# Mutations in a minibinder designed against RaiA

The target was the bacterial ribosome-associated translation inhibitor RaiA: MEVLIEGKDFIITDDVRNHINEKLSKLSFAEDKVTKIHFFISTTPISTTLCEIDVFVDHTKVFAQHEHNDWKIAITDAINKAHDLIIKERKKKKTSKLREARKKRQ

The starting binder was a helical protein of 83 residues: MSEEELEELKREMEEIYRNMREKGEFDRDKFLRTFLRMIKDLPEEDKAQQILNLKLRLKRVEEELPPRVRRELREFRKEFFGQ

The site on RaiA brought together three stretches rich in loops, around D9 to T13, T43 to T49 and E67 to K72. The binder's first helix lay along the target's P45, I46 and T48, its second reached N69, and its third ran from W71 and K72 across F10 and I11 to D9.

None of these binders was made or assayed, so every structure and outcome is a prediction. Each mutant was compared with the parent sequence, meaning the best design up to that point.

Mutant 1. Here was the call for K to H at position 10: predicted binding was flat. In the first helix, lysine had rested against the target's I46 and T48 and formed a salt bridge with E67. Histidine kept the packing but gave up the bridge, and the binder's D46 lost a hydrogen bond to the target's W71. The charge pair seemed dispensable, and the parent sequence stood.

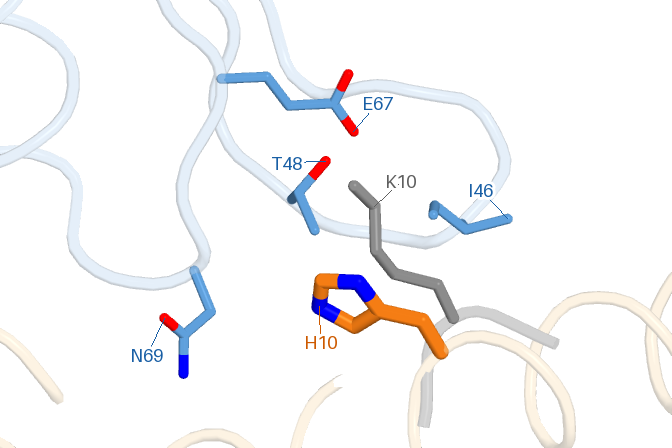
K to H at position 10, with the old side chain gray, the new one orange, and the target's I46, T48, E67 and N69 blue. These views use one predicted model apiece and draw its polar contacts as dashes; only those that persist from model to model count as bonds in the text.

Mutant 2. Should F to Y at position 35 be adopted, the prediction ran, the target would be held more tightly. Phenylalanine, in the second helix, had made no lasting contact with RaiA, whereas tyrosine settled against S47, a small polar neighbor that could suit its hydroxyl. The binder's Q49 also reached the target's V16, while its D46 moved its packing from the target's W71 to D70 and now bonded to W71 through backbone. The gain may have owed something to these shifts, and Y35 entered the parent sequence.

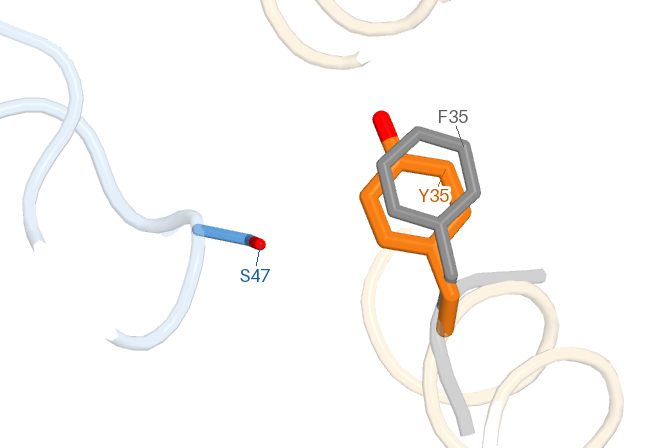
F to Y at position 35, beside the target's S47.

Mutant 3. Adding Q to S at position 50 to the binder was expected to make binding weaker. From the third helix, glutamine had hydrogen-bonded to the target's T49 and the backbone of N69 and W71, and had leaned on W71. The mutant could not be placed reliably on RaiA, so its contacts were unknown, but serine was probably too short to span those partners. Q50 stayed.

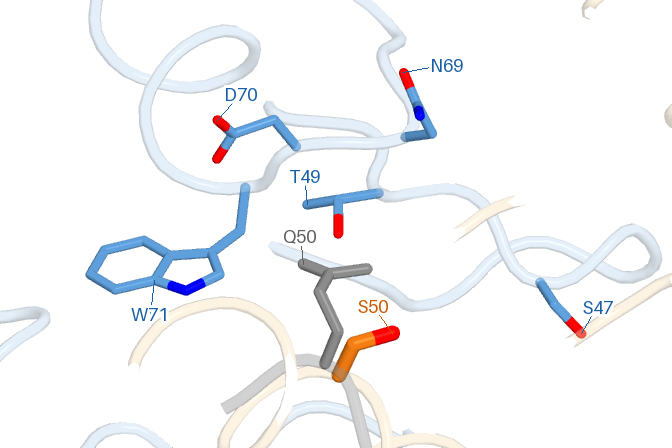
Q to S at position 50, with the target's T49, N69 and W71.

Mutant 4. Taken on its own, R to Y at position 60 appeared to disfavor binding in the model. This third-helix arginine had lain against the target's D9 and formed a salt bridge with it. No dependable complex emerged with tyrosine, which lacks the positive charge that presumably suited that aspartate. The mutation was dropped.

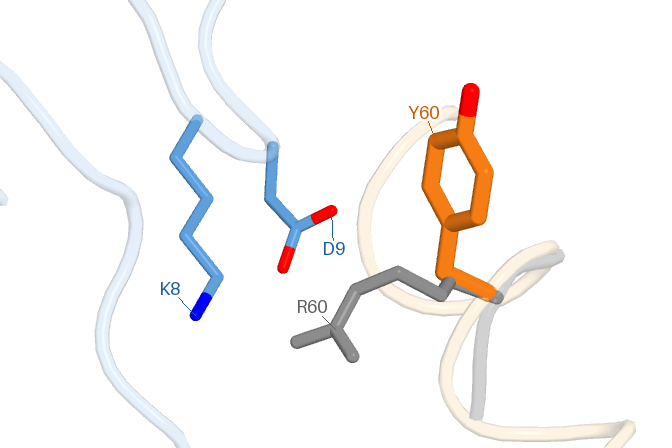
R to Y at position 60, near the target's K8 and D9.

Mutant 5. The call for M to Y at position 38 was that predicted binding was far down. Methionine, in the second helix, had been linked to the target's N69 by a backbone hydrogen bond. The mutant's placement was uncertain, and that bond alone did not explain the side-chain preference. Perhaps a rigid ring could not fit where a flexible chain had. M38 was kept.

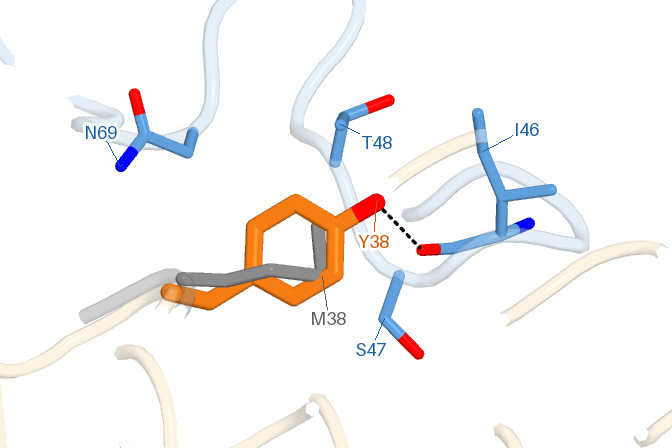
M to Y at position 38, with the target's I46, S47, T48 and N69.

Mutant 6. Were L to A at position 42 adopted, the target was predicted to be held much more weakly. Leucine sat in the loop before the third helix, touching the target's D70. With alanine, the binder found no convincing position, possibly because a lone methyl group left a gap or supported the loop poorly. The parent sequence kept leucine.

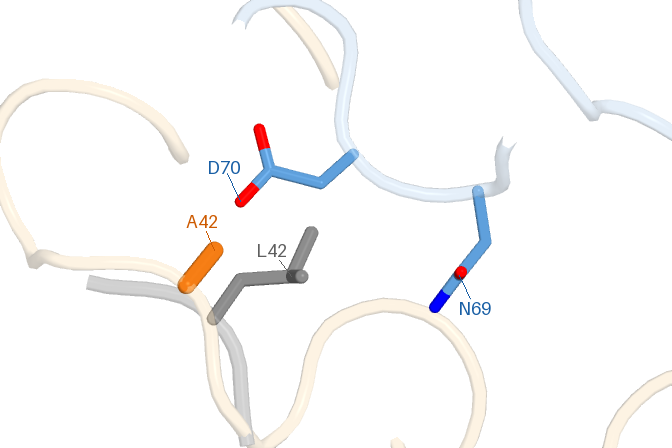
L to A at position 42, beside the target's N69 and D70.

Mutant 7. Introducing E to Q at position 12 made computed binding weaker. Neither residue at this first-helix position stayed in touch with RaiA, and the only contact lost was elsewhere, between the binder's D46 and the target's D70. The contacts offered no clear explanation, and E12 remained.

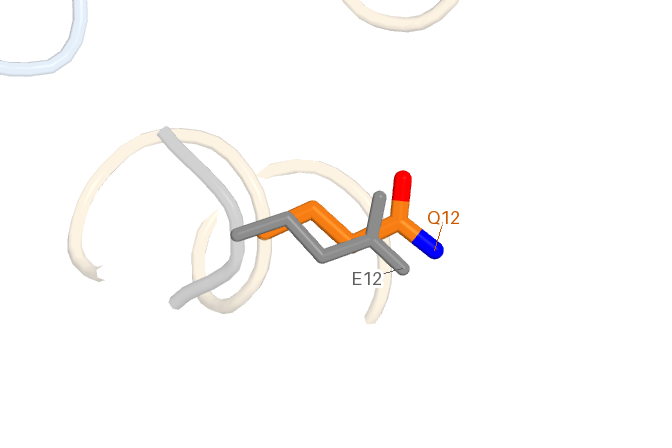
E to Q at position 12, with no target residue near enough to be drawn.

Mutant 8. By itself, N to Y at position 53 appeared to disfavor modelled binding strongly. Asparagine, in the third helix, had nestled against the target's F10 and hydrogen-bonded to the backbone of I11. A small amide is well suited to pairing with an exposed loop backbone, and tyrosine probably could not reproduce that geometry. The mutant gave no trustworthy complex and was set aside.

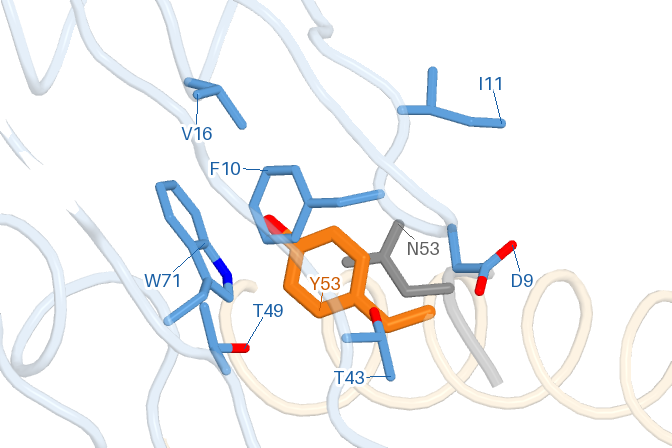
N to Y at position 53, laid onto the parent's pose, with the target's F10, I11, T43 and W71.

Mutant 9. For L to Y at position 6, the call was that predicted binding was down. Leucine, early in the first helix, had touched the target's N69. Tyrosine kept that contact and added a hydrogen bond to the N69 backbone, while the binder's R60 reached the target's K8. However, the binder's D46 and Q50 lost their backbone hydrogen bonds with the target's W71, and its Q49 left the target's V16. The local gain seemed to cost more along the third helix, so L6 stayed.

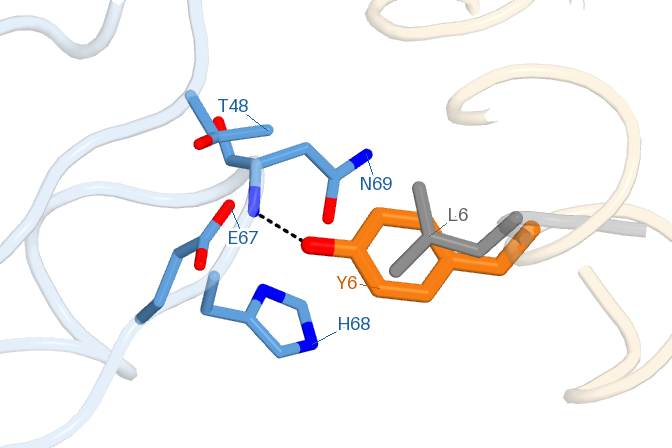
L to Y at position 6, with the target's T48, E67, H68 and N69.

Mutant 10. Should R to W at position 57 be adopted, the model suggested, the target would be held about equally tightly. Both residues reached from the third helix to the target's D9, T43 and P45, but tryptophan could not keep the salt bridge to D9. Also lost were the binder's K10 bridge to E67, its D46 backbone bond to W71 and its Q49 contact with V16. Packing by the broad ring may have offset these losses. The parent sequence was unchanged.

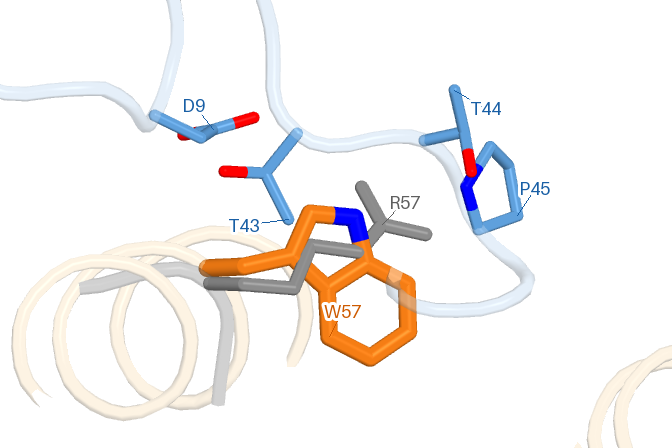
R to W at position 57, with the target's D9, T43, T44 and P45.

Mutant 11. Adding E to P at position 45 was predicted to weaken binding. Glutamate, near the start of the third helix, had formed a salt bridge with the target's K72. Proline removed the charge and constrained the backbone, and with no reliable structure of the complex, either could have been responsible. It was not carried forward.

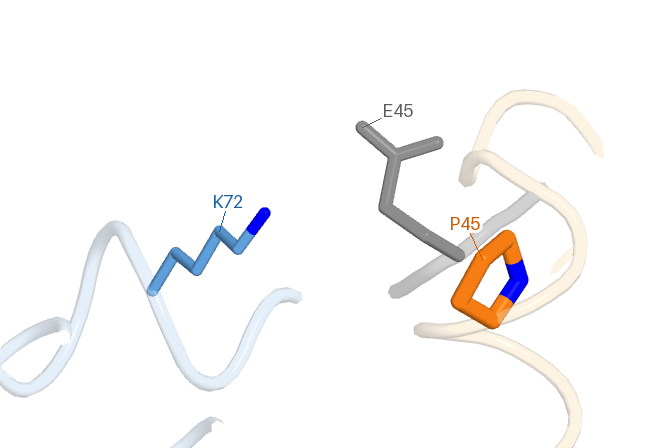
E to P at position 45, near the target's K72.

Mutant 12. Taken alone, Q to W at position 49 appeared to disfavor predicted binding heavily. This third-helix glutamine had hydrogen-bonded to the target's T13 and the backbone of I11 while touching V16 and W71. How the mutant would sit was unresolved, but tryptophan was likely too bulky and could not replace the amide's bonding pattern. Q49 was retained.

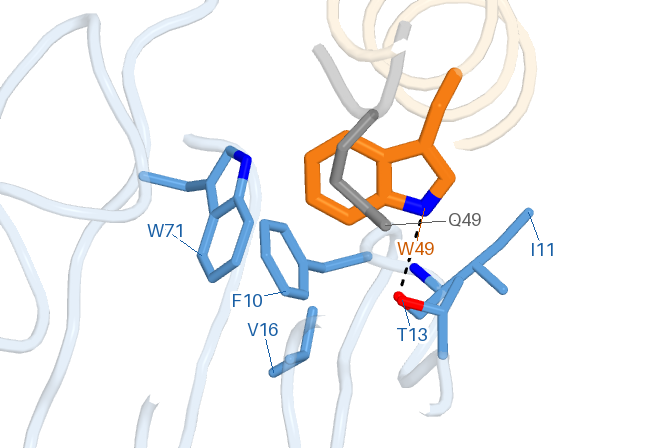
Q to W at position 49, among the target's F10, I11, T13, V16 and W71.

Mutant 13. Here was the call for D to G at position 46: computed binding was sharply down. Although close to the like charge of the target's D70, aspartate had packed against D70 and K72, with a salt bridge to K72 and a backbone hydrogen bond to W71. Glycine left the docking in doubt. Losing the side chain, and perhaps loosening the third helix, apparently outweighed any relief from repulsion. D46 stayed.

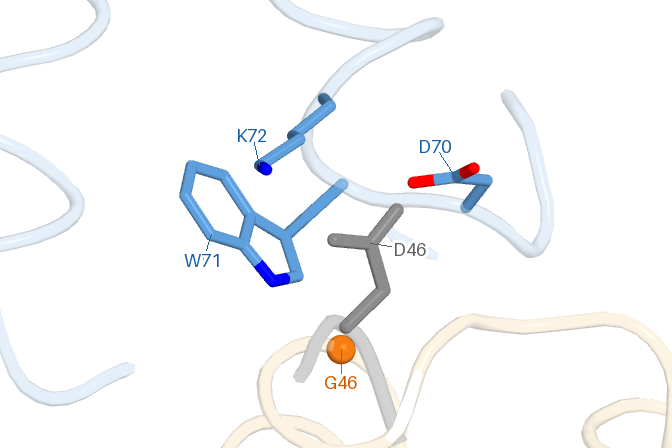
D to G at position 46, with the target's D70, W71 and K72.

Mutant 14. Were N to S at position 53 adopted, the target was expected to be held far more weakly. Serine was small and polar, so excess bulk could hardly be blamed, yet no clear binding arrangement emerged. It probably fell short of the target's F10 and the I11 backbone, both of which asparagine had reached. The parent sequence stood.

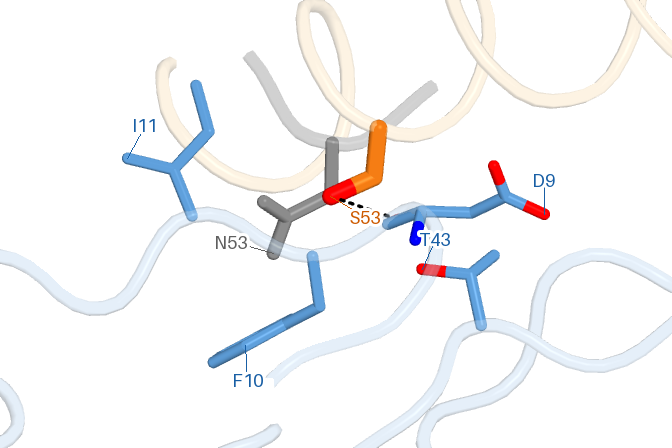
N to S at position 53, with the target's D9, F10, I11 and T43.

Mutant 15. Putting N to R at position 53 into the binder made modelled binding much weaker. Arginine can donate hydrogen bonds, but it likely overshot the short distance to the target's I11 backbone and crowded the space beside F10. This mutant also lacked a credible placement and was discarded.

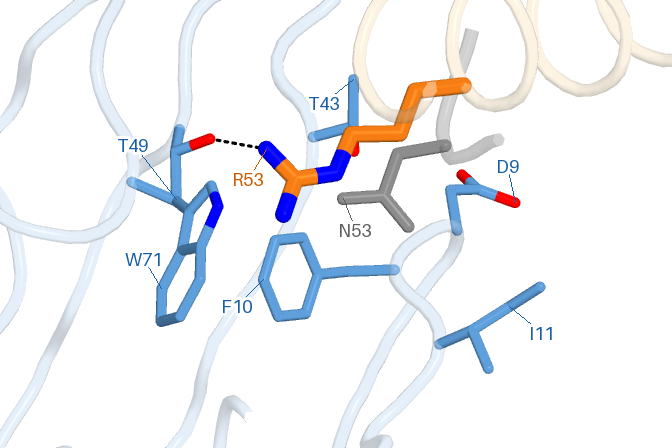
N to R at position 53, with the target's F10, I11, T49 and W71.

Mutant 16. On its own, N to D at position 53 appeared to disfavor computed binding greatly. No secure complex was found, although aspartate nearly matches asparagine in shape. It swaps a hydrogen-bond donor for a negative charge, which may have broken the link to the target's I11 backbone and repelled its D9. N53 was kept, with both its size and its amide apparently needed.

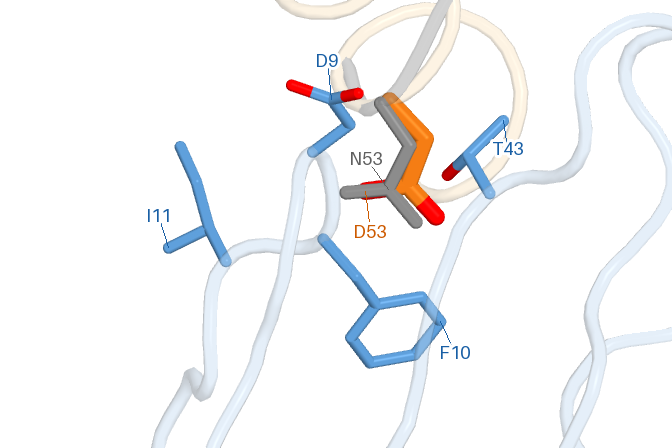
N to D at position 53, laid onto the parent's pose, with the target's D9, F10, I11 and T43.

Mutant 17. The call for R to M at position 57 was that predicted binding was far up. Methionine gave up the salt bridge to the target's D9, kept the packing against D9, T43 and P45, and added T44. Elsewhere, the binder's L6 reached the target's H68, and its E45 lost the bridge to K72. Its D46 traded a D70 contact and a backbone bond to W71 for packing against W71. Since tryptophan had also removed the charge without a gain, the likely advantage was the fit of a slim, flexible, nonpolar chain. M57 joined Y35 in the parent sequence.

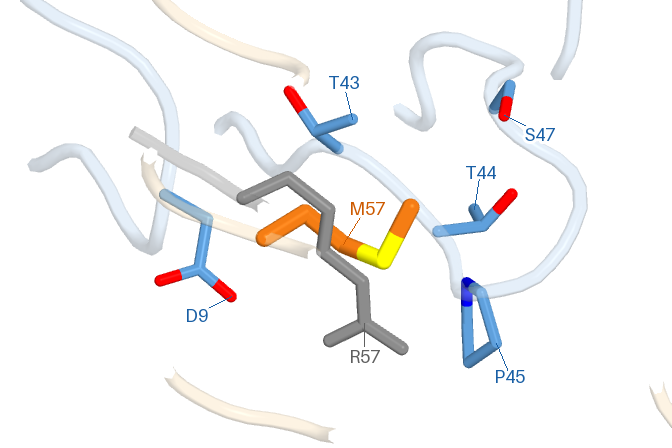
R to M at position 57, with the target's D9, T43, T44, P45 and S47.

Mutant 18. Should E to R at position 14 be adopted, the prediction said, the target would be held about as tightly as before. Both residues lay against the target's I46 from the first helix. That contact probably relied on the carbon portion of the side chain, leaving the charge unimportant. E14 remained.

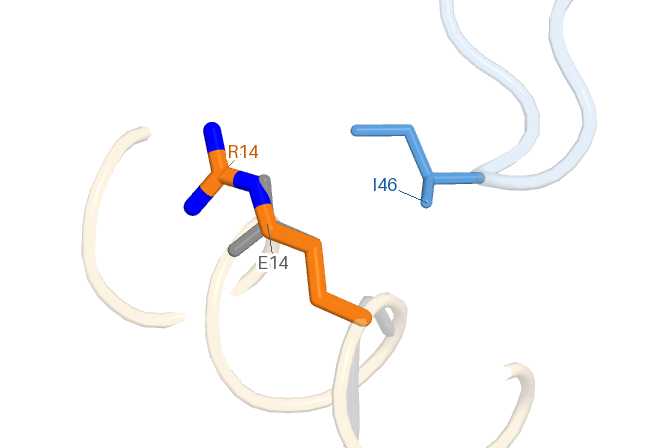
E to R at position 14, beside the target's I46.

Mutant 19. Adding Y to F at position 35 was expected to make binding essentially no different. This time phenylalanine touched the target's S47, as tyrosine had. The binder's M38 also reached S47, its N53 reached T43, and its D46 gained a hydrogen bond to W71, while its Q50 stopped packing against W71. The hydroxyl that had helped earlier thus seemed dispensable once M57 was present. The parent sequence kept Y35.

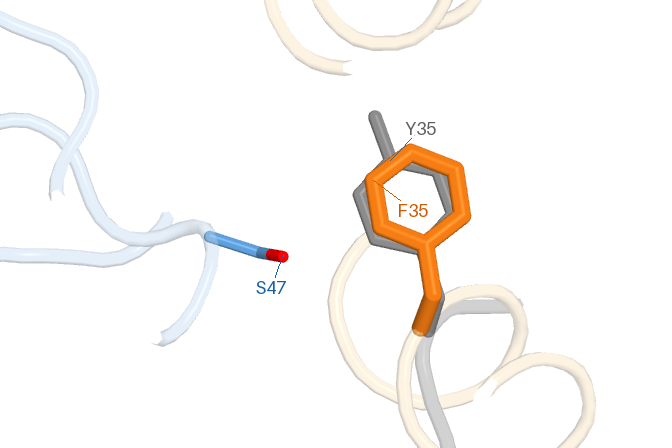
Y to F at position 35, beside the target's S47.

The best design overall was mutant 17, which carried F to Y at position 35 and R to M at position 57. It was predicted to bind far better than the starting binder, and its interface was modelled with confidence.

Its sequence was: MSEEELEELKREMEEIYRNMREKGEFDRDKFLRTYLRMIKDLPEEDKAQQILNLKLMLKRVEEELPPRVRRELREFRKEFFGQ

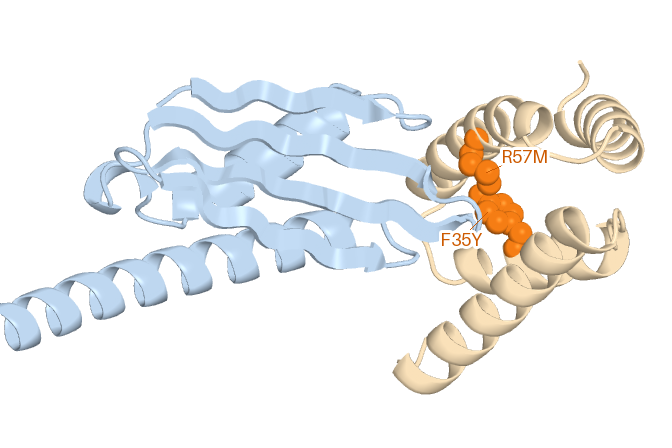
The whole final complex, with the target pale blue, the binder pale orange and the side chains that differ from the start as orange spheres.

So what did RaiA want from a binder? The predictions favored a third helix with closely matched polar side chains. The amides of Q49 and N53 bonded to the target's I11 backbone, and that of Q50 to its N69 backbone. On either side, the binder's acidic D46 paired with the target's K72, and its basic R60 with the target's D9. At binder position 57, flexible, nonpolar methionine suited the target's T43 to P45 stretch better than arginine or tryptophan did.

Around that helix, the predictions favored keeping the binder's L6, M38 and L42, with an aromatic ring at position 35 against the target's S47. Binder positions 10 and 14 tolerated the charge changes tried, which preserved packing against the target's I46, whereas the replacements for the binder's E12 and E45 fared worse. The things to avoid in the binder were large rings at positions 6, 38, 49 and 60, shortened side chains at 42, 46 and 50, and any of the tested departures from asparagine at 53.